Scientist: The target is a bacterial STAS/SEC14 domain-containing protein, with this sequence: MEPVRFEKHKGRDILIVDVASGKDQAEGIAILERGEQVIKAQAPKSVLLVTNVGELRYDVNGVEAMKNYSNAITPYVRASTVLGVGGIKRVILRTITRLTGRNIMPFDDMERAKDWLAAQP

The starting binder is: NRRRRQERYLHLLFLLYYFFGDLFARLPNAKNKKEILDAFRQLVKAIVKAEEESDDDDDDEISEDAVEEIKSKLRPLIRLIRRQ

In silico complex, binder last:
Amino acid sequence: MEPVRFEKHKGRDILIVDVASGKDQAEGIAILERGEQVIKAQAPKSVLLVTNVGELRYDVNGVEAMKNYSNAITPYVRASTVLGVGGIKRVILRTITRLTGRNIMPFDDMERAKDWLAAQP
Amino acid sequence: NRRRRQERYLHLLFLLYYFFGDLFARLPNAKNKKEILDAFRQLVKAIVKAEEESDDDDDDEISEDAVEEIKSKLRPLIRLIRRQ
């Protein structure tokens, strides 16, 4: 399955950027860069996005790549999710979303992430 | 151990960068930058501590005390960011 792909879900096009499908950090960074290029080709504020970070280990280069990704995609994203987040991190990040009013949500399940995105205005 | 803690810390930093978004992009120009960074460090410490105390597994059973401690660090941070 392609790590960067559109999927139709409940009548909406959802872009999946599956960083976790990379076998190592270098492959994960390449997937992020591919995702960035696809997102930047879309209309402003149009993309319904899943970024699946999974269990991929990060060093400082990985964190920098994710920072660059986040900054570059922001003008194109209508709503976003991060998959691979569980436990207390998920509770905390949901709280951040509520307090900041940003249109981003953490999930640990792909179908629930896609359902949330399809329900966005 | 040290490697596991570093990986957890870096994963957390990534998630925070992603969820705070452009607020961190504006941080170099913030008048209250030092206060924001200090509040951010307190938040990170609280999260790391909570994760270490629940190290058995990463399931849905979350201590309400740990959540409230983390919220107590998060609210001041958000107020500081909004004031810039």

All structures and binding outcomes here come from computation, not measurement.

The first trial is F19D. In the binder's first helix, F19 lies against target V82, L93, I104, M105 and P106, with a backbone hydrogen bond to R102. What happens?

Colleague: The mutant is expected to be a weaker binder, so the starting design stays. No reliable bound arrangement emerges. Aspartate probably fits poorly because its charge is costly to bury among nonpolar side chains.

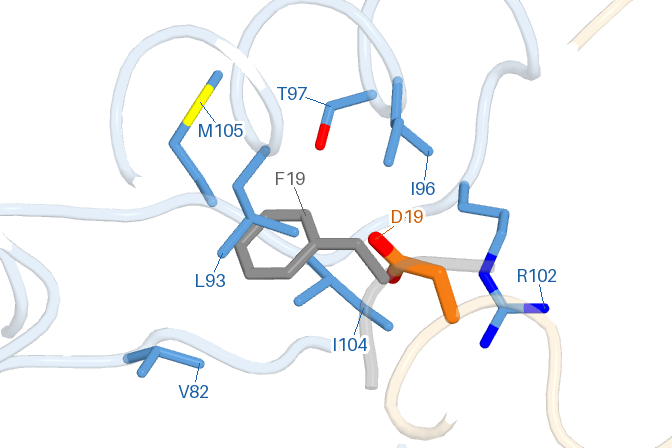
F19D near target V82, L93 and I104, with the old side chain gray, the new one orange and target residues blue. The close-ups each come from a single predicted structure, whose polar contacts are dashed; the discussion ignores those that don't recur across predictions.

Scientist: Binder L74, in the fourth helix, touches target T95, I96 and L99. How does L74Q do?

Colleague: It underperforms the starting design in silico and is dropped. The binder cannot be placed with confidence, which suggests that this largely hydrophobic stretch of target helix needs a greasier partner than glutamine.

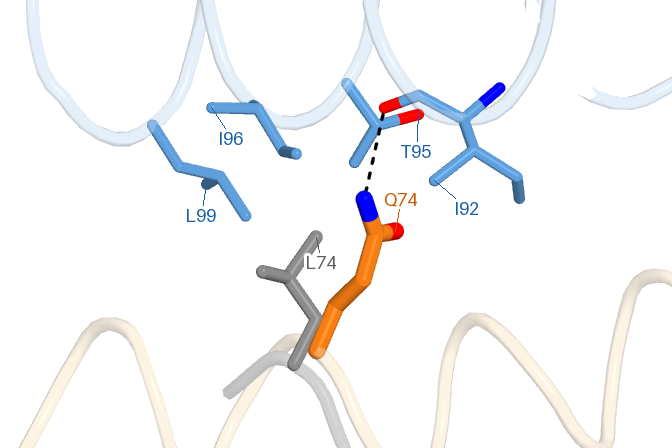
L74Q beside target T95, I96 and L99.

Scientist: In the same binder helix, V67 rests on target V91. What about V67M?

Colleague: It outperforms the start in silico and becomes the best design so far. Methionine reaches target I92 and T95, and its longer, flexible chain may follow that surface better. Contacts also shift elsewhere, with binder Y17 now meeting target K67.

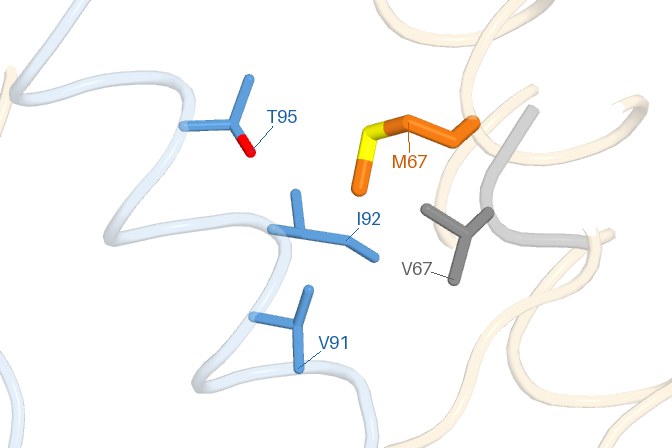
V67M with target V91, I92 and T95.

Scientist: Next is L15F+E51Y. First-helix L15 contacts target V85 and L93, while third-helix E51 lies against target I88 and forms a salt bridge with K89.

Colleague: This is expected to be a weaker binder than the best design so far, and neither mutation is kept. Phenylalanine adds target V53 and V82, while tyrosine stays against I88 and K89 without the salt bridge. Losing that charge pair or crowding the first helix could be responsible, but the trial cannot separate them.

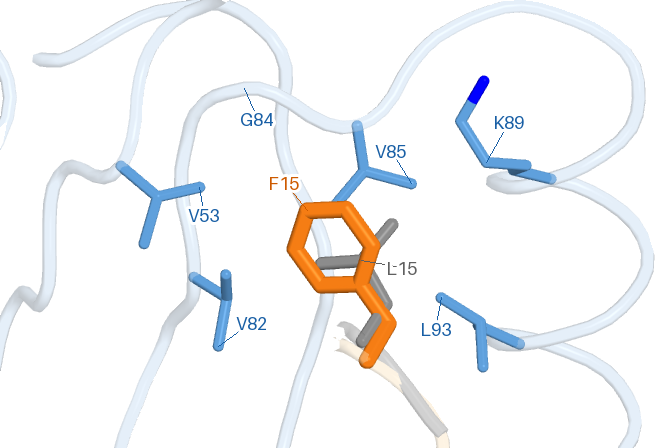
L15F among target V53, V82, V85 and L93.

Scientist: And F24L+I78M? In the binder's second helix F24 meets target K67, and in its fourth I78 meets target L99 and T100.

Colleague: The pair performs about the same in silico and is not adopted. Leucine only grazes K67, and methionine keeps just T100. New contacts, including binder K71 with target L99, may make up the difference.

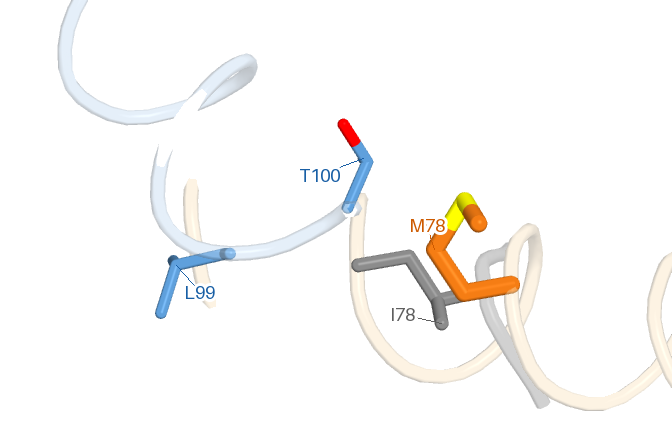
I78M next to target L99 and T100.

Scientist: Binder E61 sits in a loop and just brushes target I88. What does E61F do?

Colleague: Predicted binding is essentially unchanged, so glutamate stays. The ring also only skims I88, and a hydrophobic group presumably adds little unless it gets buried.

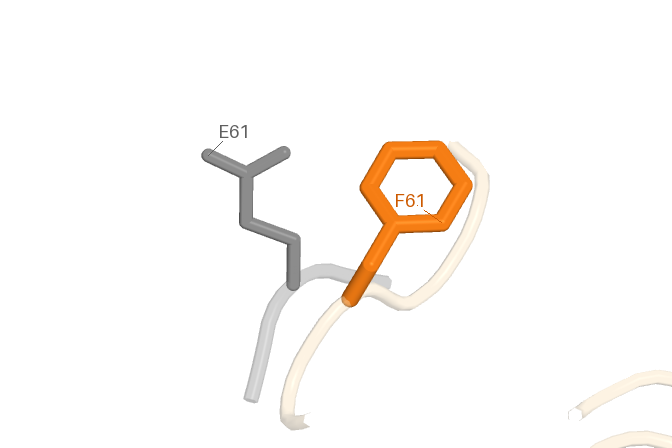
E61F, with no target residue close enough to draw.

Scientist: Now F19W. In the best design so far, F19 touches target L93, I104 and P106 and has its backbone hydrogen bond to R102.

Colleague: This is expected to be a stronger binder, and W19 is carried forward with M67. Tryptophan keeps those interactions, adds target V82, I96 and M105, and makes hydrogen bonds to T97 and the backbone of L93. Its larger ring probably fills the pocket more fully, offering a polar NH without aspartate's charge.

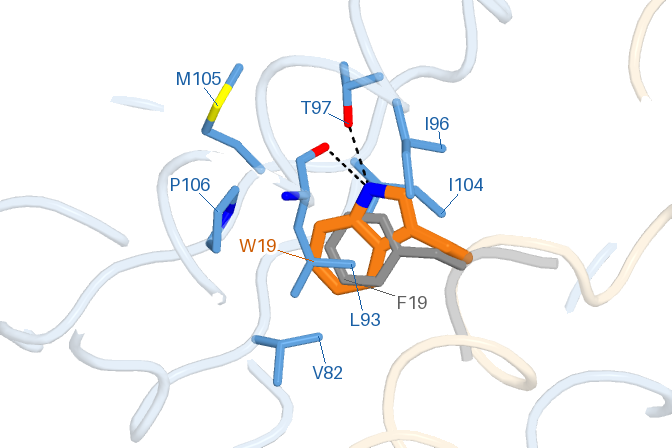
F19W surrounded by target V82, L93, I96, T97 and I104.

Scientist: Binder L12, in the first helix, leans on target K89. How does L12G fare?

Colleague: It underperforms in silico, so leucine stays. Glycine hardly reaches K89, and binder W19 loses its hydrogen bond to the target L93 backbone. Because glycine tends to destabilize helices, the cost may come from loosening this one more than from the missing contact.

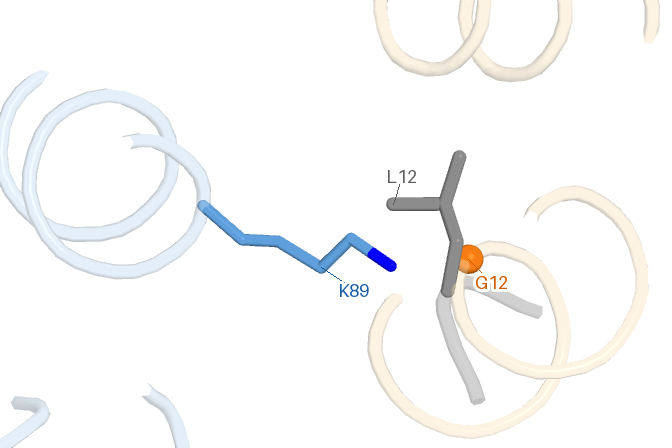
L12G beside target K89.

Scientist: Earlier in that helix, E7 forms a salt bridge with target R57. What happens with E7A?

Colleague: It comes out about level in silico and is not kept. Alanine has no lasting contact with the target, so the salt bridge may be worth little, or alanine's preference for helices may offset its loss.

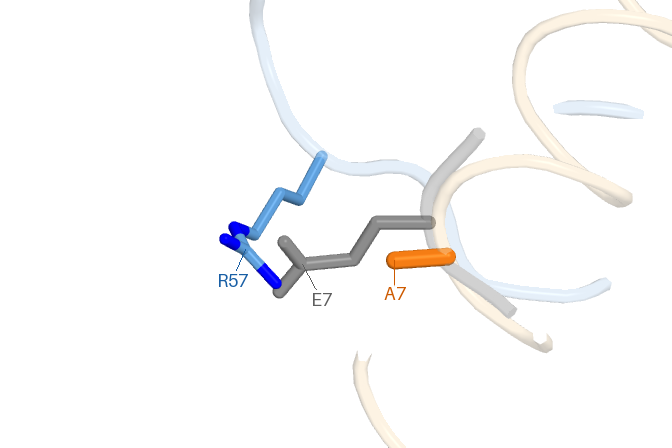
E7A near target R57.

Scientist: Its binder neighbor R8 makes only glancing contact with target K89. And R8Q?

Colleague: Expected binding is similar, and arginine stays. Glutamine remains at the fringe of K89. Binder H11 loses a hydrogen bond to that lysine while binder F14 gains target V63, so small shifts may cancel.

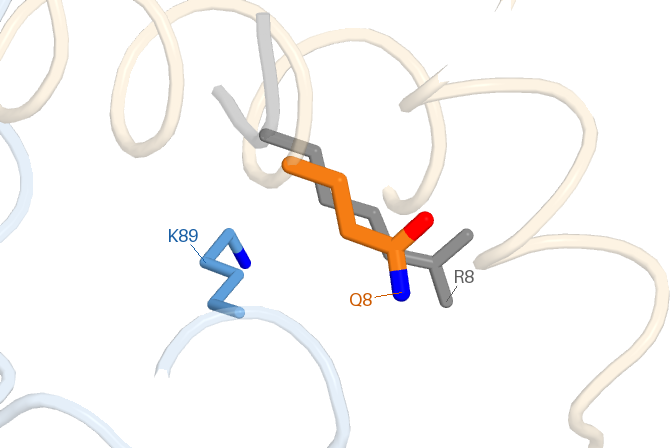
R8Q near target K89.

Scientist: H11D+Y18Q changes two first-helix residues. H11 hydrogen-bonds to target K89. Y18 contacts target M66, Y69, S70, I73, V82 and I104, with a hydrogen bond to S80 and a backbone one to S70. What is the result?

Colleague: The pair outperforms the best design so far in silico, and both mutations are carried forward. D11 forms a salt bridge with target R57, replacing the one from binder E7. Q18 keeps only target M66 and V82, while binder L10, F14 and L15 gain target V60, V63 and K89, respectively. The new charge pair and smaller side chain may let the helix settle better, but neither mutation can be credited alone.

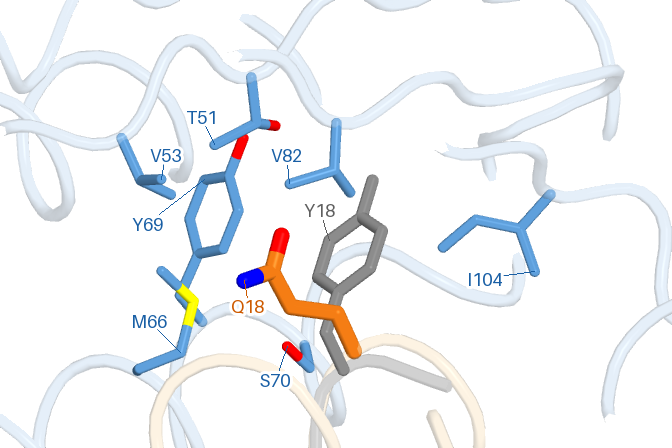
Y18Q among target M66, Y69, S70, V82 and I104.

Scientist: What about A25D+I78L? Second-helix A25 touches target N71, and I78 still lies against target L99 and T100.

Colleague: It roughly ties in silico, so neither is retained. D25 keeps the N71 contact and adds a backbone hydrogen bond, while leucine preserves both of isoleucine's partners. The extra bond may merely replace one with water.

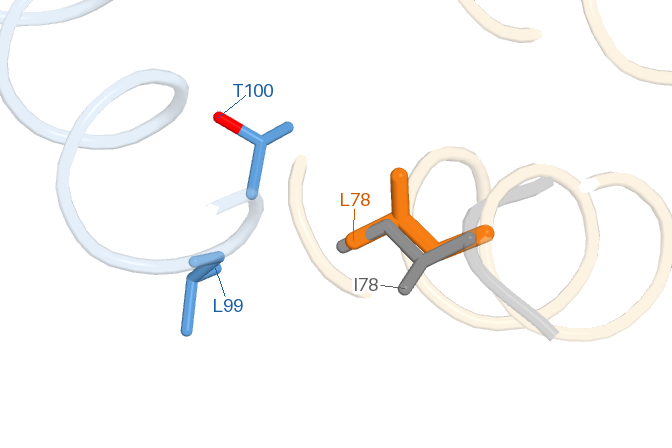
I78L alongside target L99 and T100.

Scientist: Binder E69, in the fourth helix, has no persistent target contact. How does E69D compare?

Colleague: Predicted binding hardly moves, and E69 stays. Aspartate does not engage the target either and carries the same charge, which probably explains the tie.

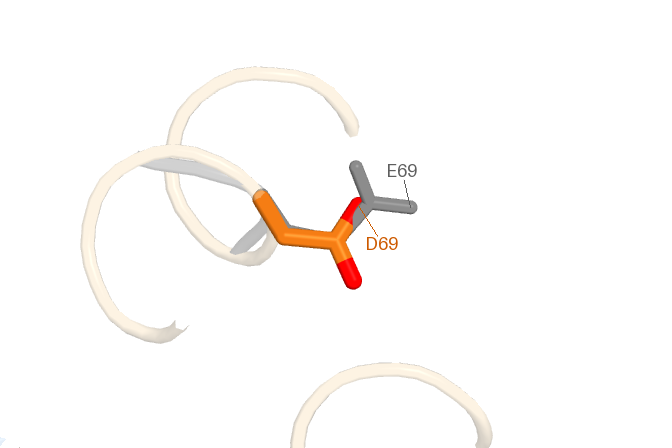
E69D, with no target residue within drawing range.

Scientist: Then L16V+R82K. First-helix L16 lightly touches target L93 and I96, and fourth-helix R82 grazes target L99 and T100.

Colleague: The result is expected to be a weaker binder and is set aside. Valine brushes only L93, and lysine makes no sustained contact. Such marginal contacts do not explain the outcome well, though valine's lower helix preference could contribute.

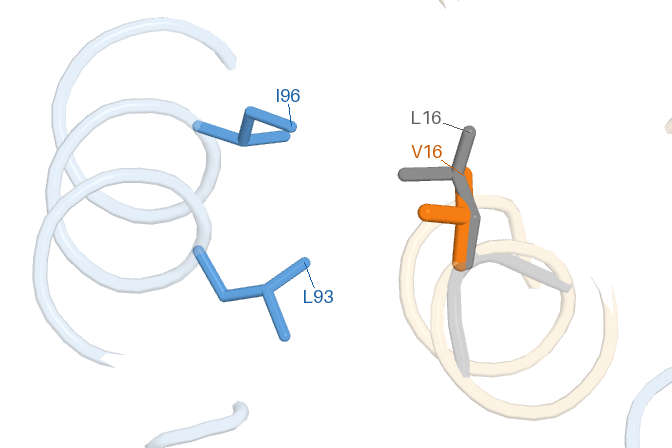
L16V near target L93 and I96.

Scientist: What about W19N+D60V? W19 occupies the pocket around target L93, I96 and I104, with hydrogen bonds to L93, T97 and R102. Binder loop residue D60 skims target G87 and I88.

Colleague: It underperforms by a wide margin in silico and is discarded. No dependable complex is predicted. The mutations are not tested separately, but together with F19D this suggests that a small polar side chain cannot replace the ring at position 19.

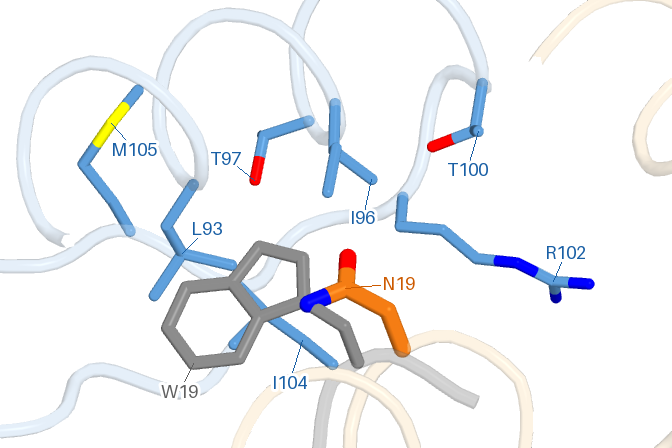
W19N among target L93, I96, T97, R102 and I104.

Scientist: In that binder loop, I62 rests against target I88 and I92. What does I62V do?

Colleague: It is expected to bind about as well, and isoleucine stays. Valine keeps both partners and adds target V91, so either branched hydrophobic residue seems adequate.

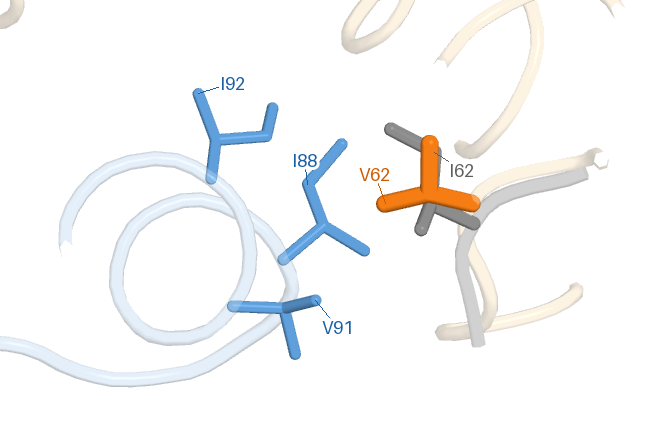
I62V with target I88, V91 and I92.

Scientist: Binder F14, in the first helix, nestles among target V53, Y58, G62, V63 and M66. And F14Y?

Colleague: It performs comparably in silico and is not adopted. Tyrosine touches the same residues, suggesting that the ring does the work and the hydroxyl adds little.

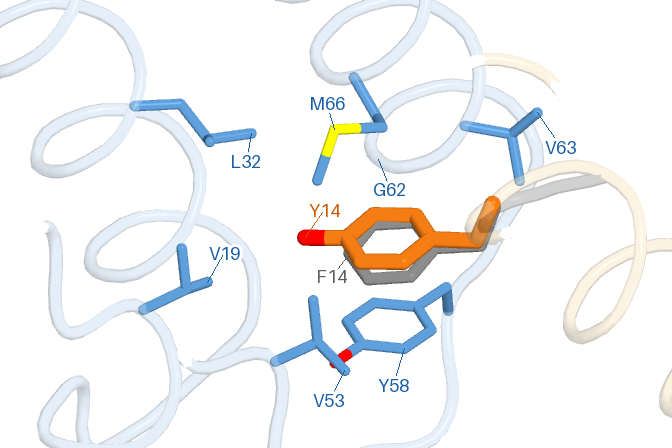
F14Y among target V53, Y58, G62, V63 and M66.

Scientist: Which design is best overall?

Colleague: The one carrying H11D+Y18Q+F19W+V67M. It is expected to be a much stronger binder than the start, and its interface is predicted with confidence. Its sequence is: NRRRRQERYLDLLFLLYQWFGDLFARLPNAKNKKEILDAFRQLVKAIVKAEEESDDDDDDEISEDAMEEIKSKLRPLIRLIRRQ

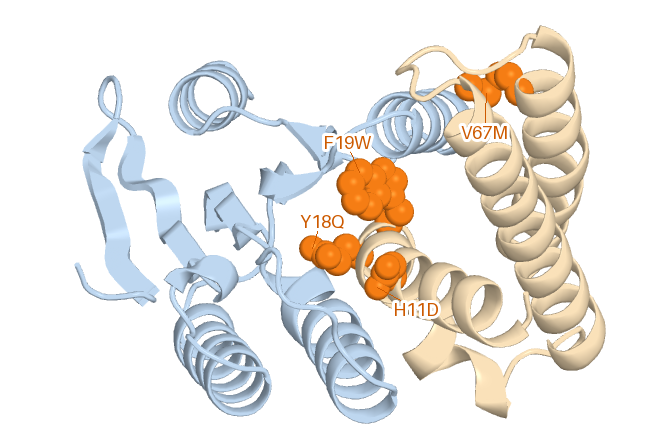
The final complex, with the target pale blue, the binder pale orange and side chains that differ from the start as orange spheres.

Scientist: So what does this target want from a binder?

Colleague: The predictions favor a hydrophobic interface carried mainly by the binder's first and fourth helices. Position 19 needs a large aromatic side chain, with tryptophan the best tried, and position 14 accepts phenylalanine or tyrosine. Methionine at 67 and leucine at 74 suit the target helix from V91 to L99, while binder positions 62 and 78 tolerate similar nonpolar replacements.

They also favor binder D11, paired with target R57, in combination with binder Q18. Keeping binder L15 and E51 together, with the salt bridge to target K89, is preferred over making both aromatic. The changes to avoid are small polar residues at 19, glutamine at 74, glycine at 12 and the L16V+R82K pair. The peripheral mutations at 7, 8, 61 and 69 bring no predicted gain.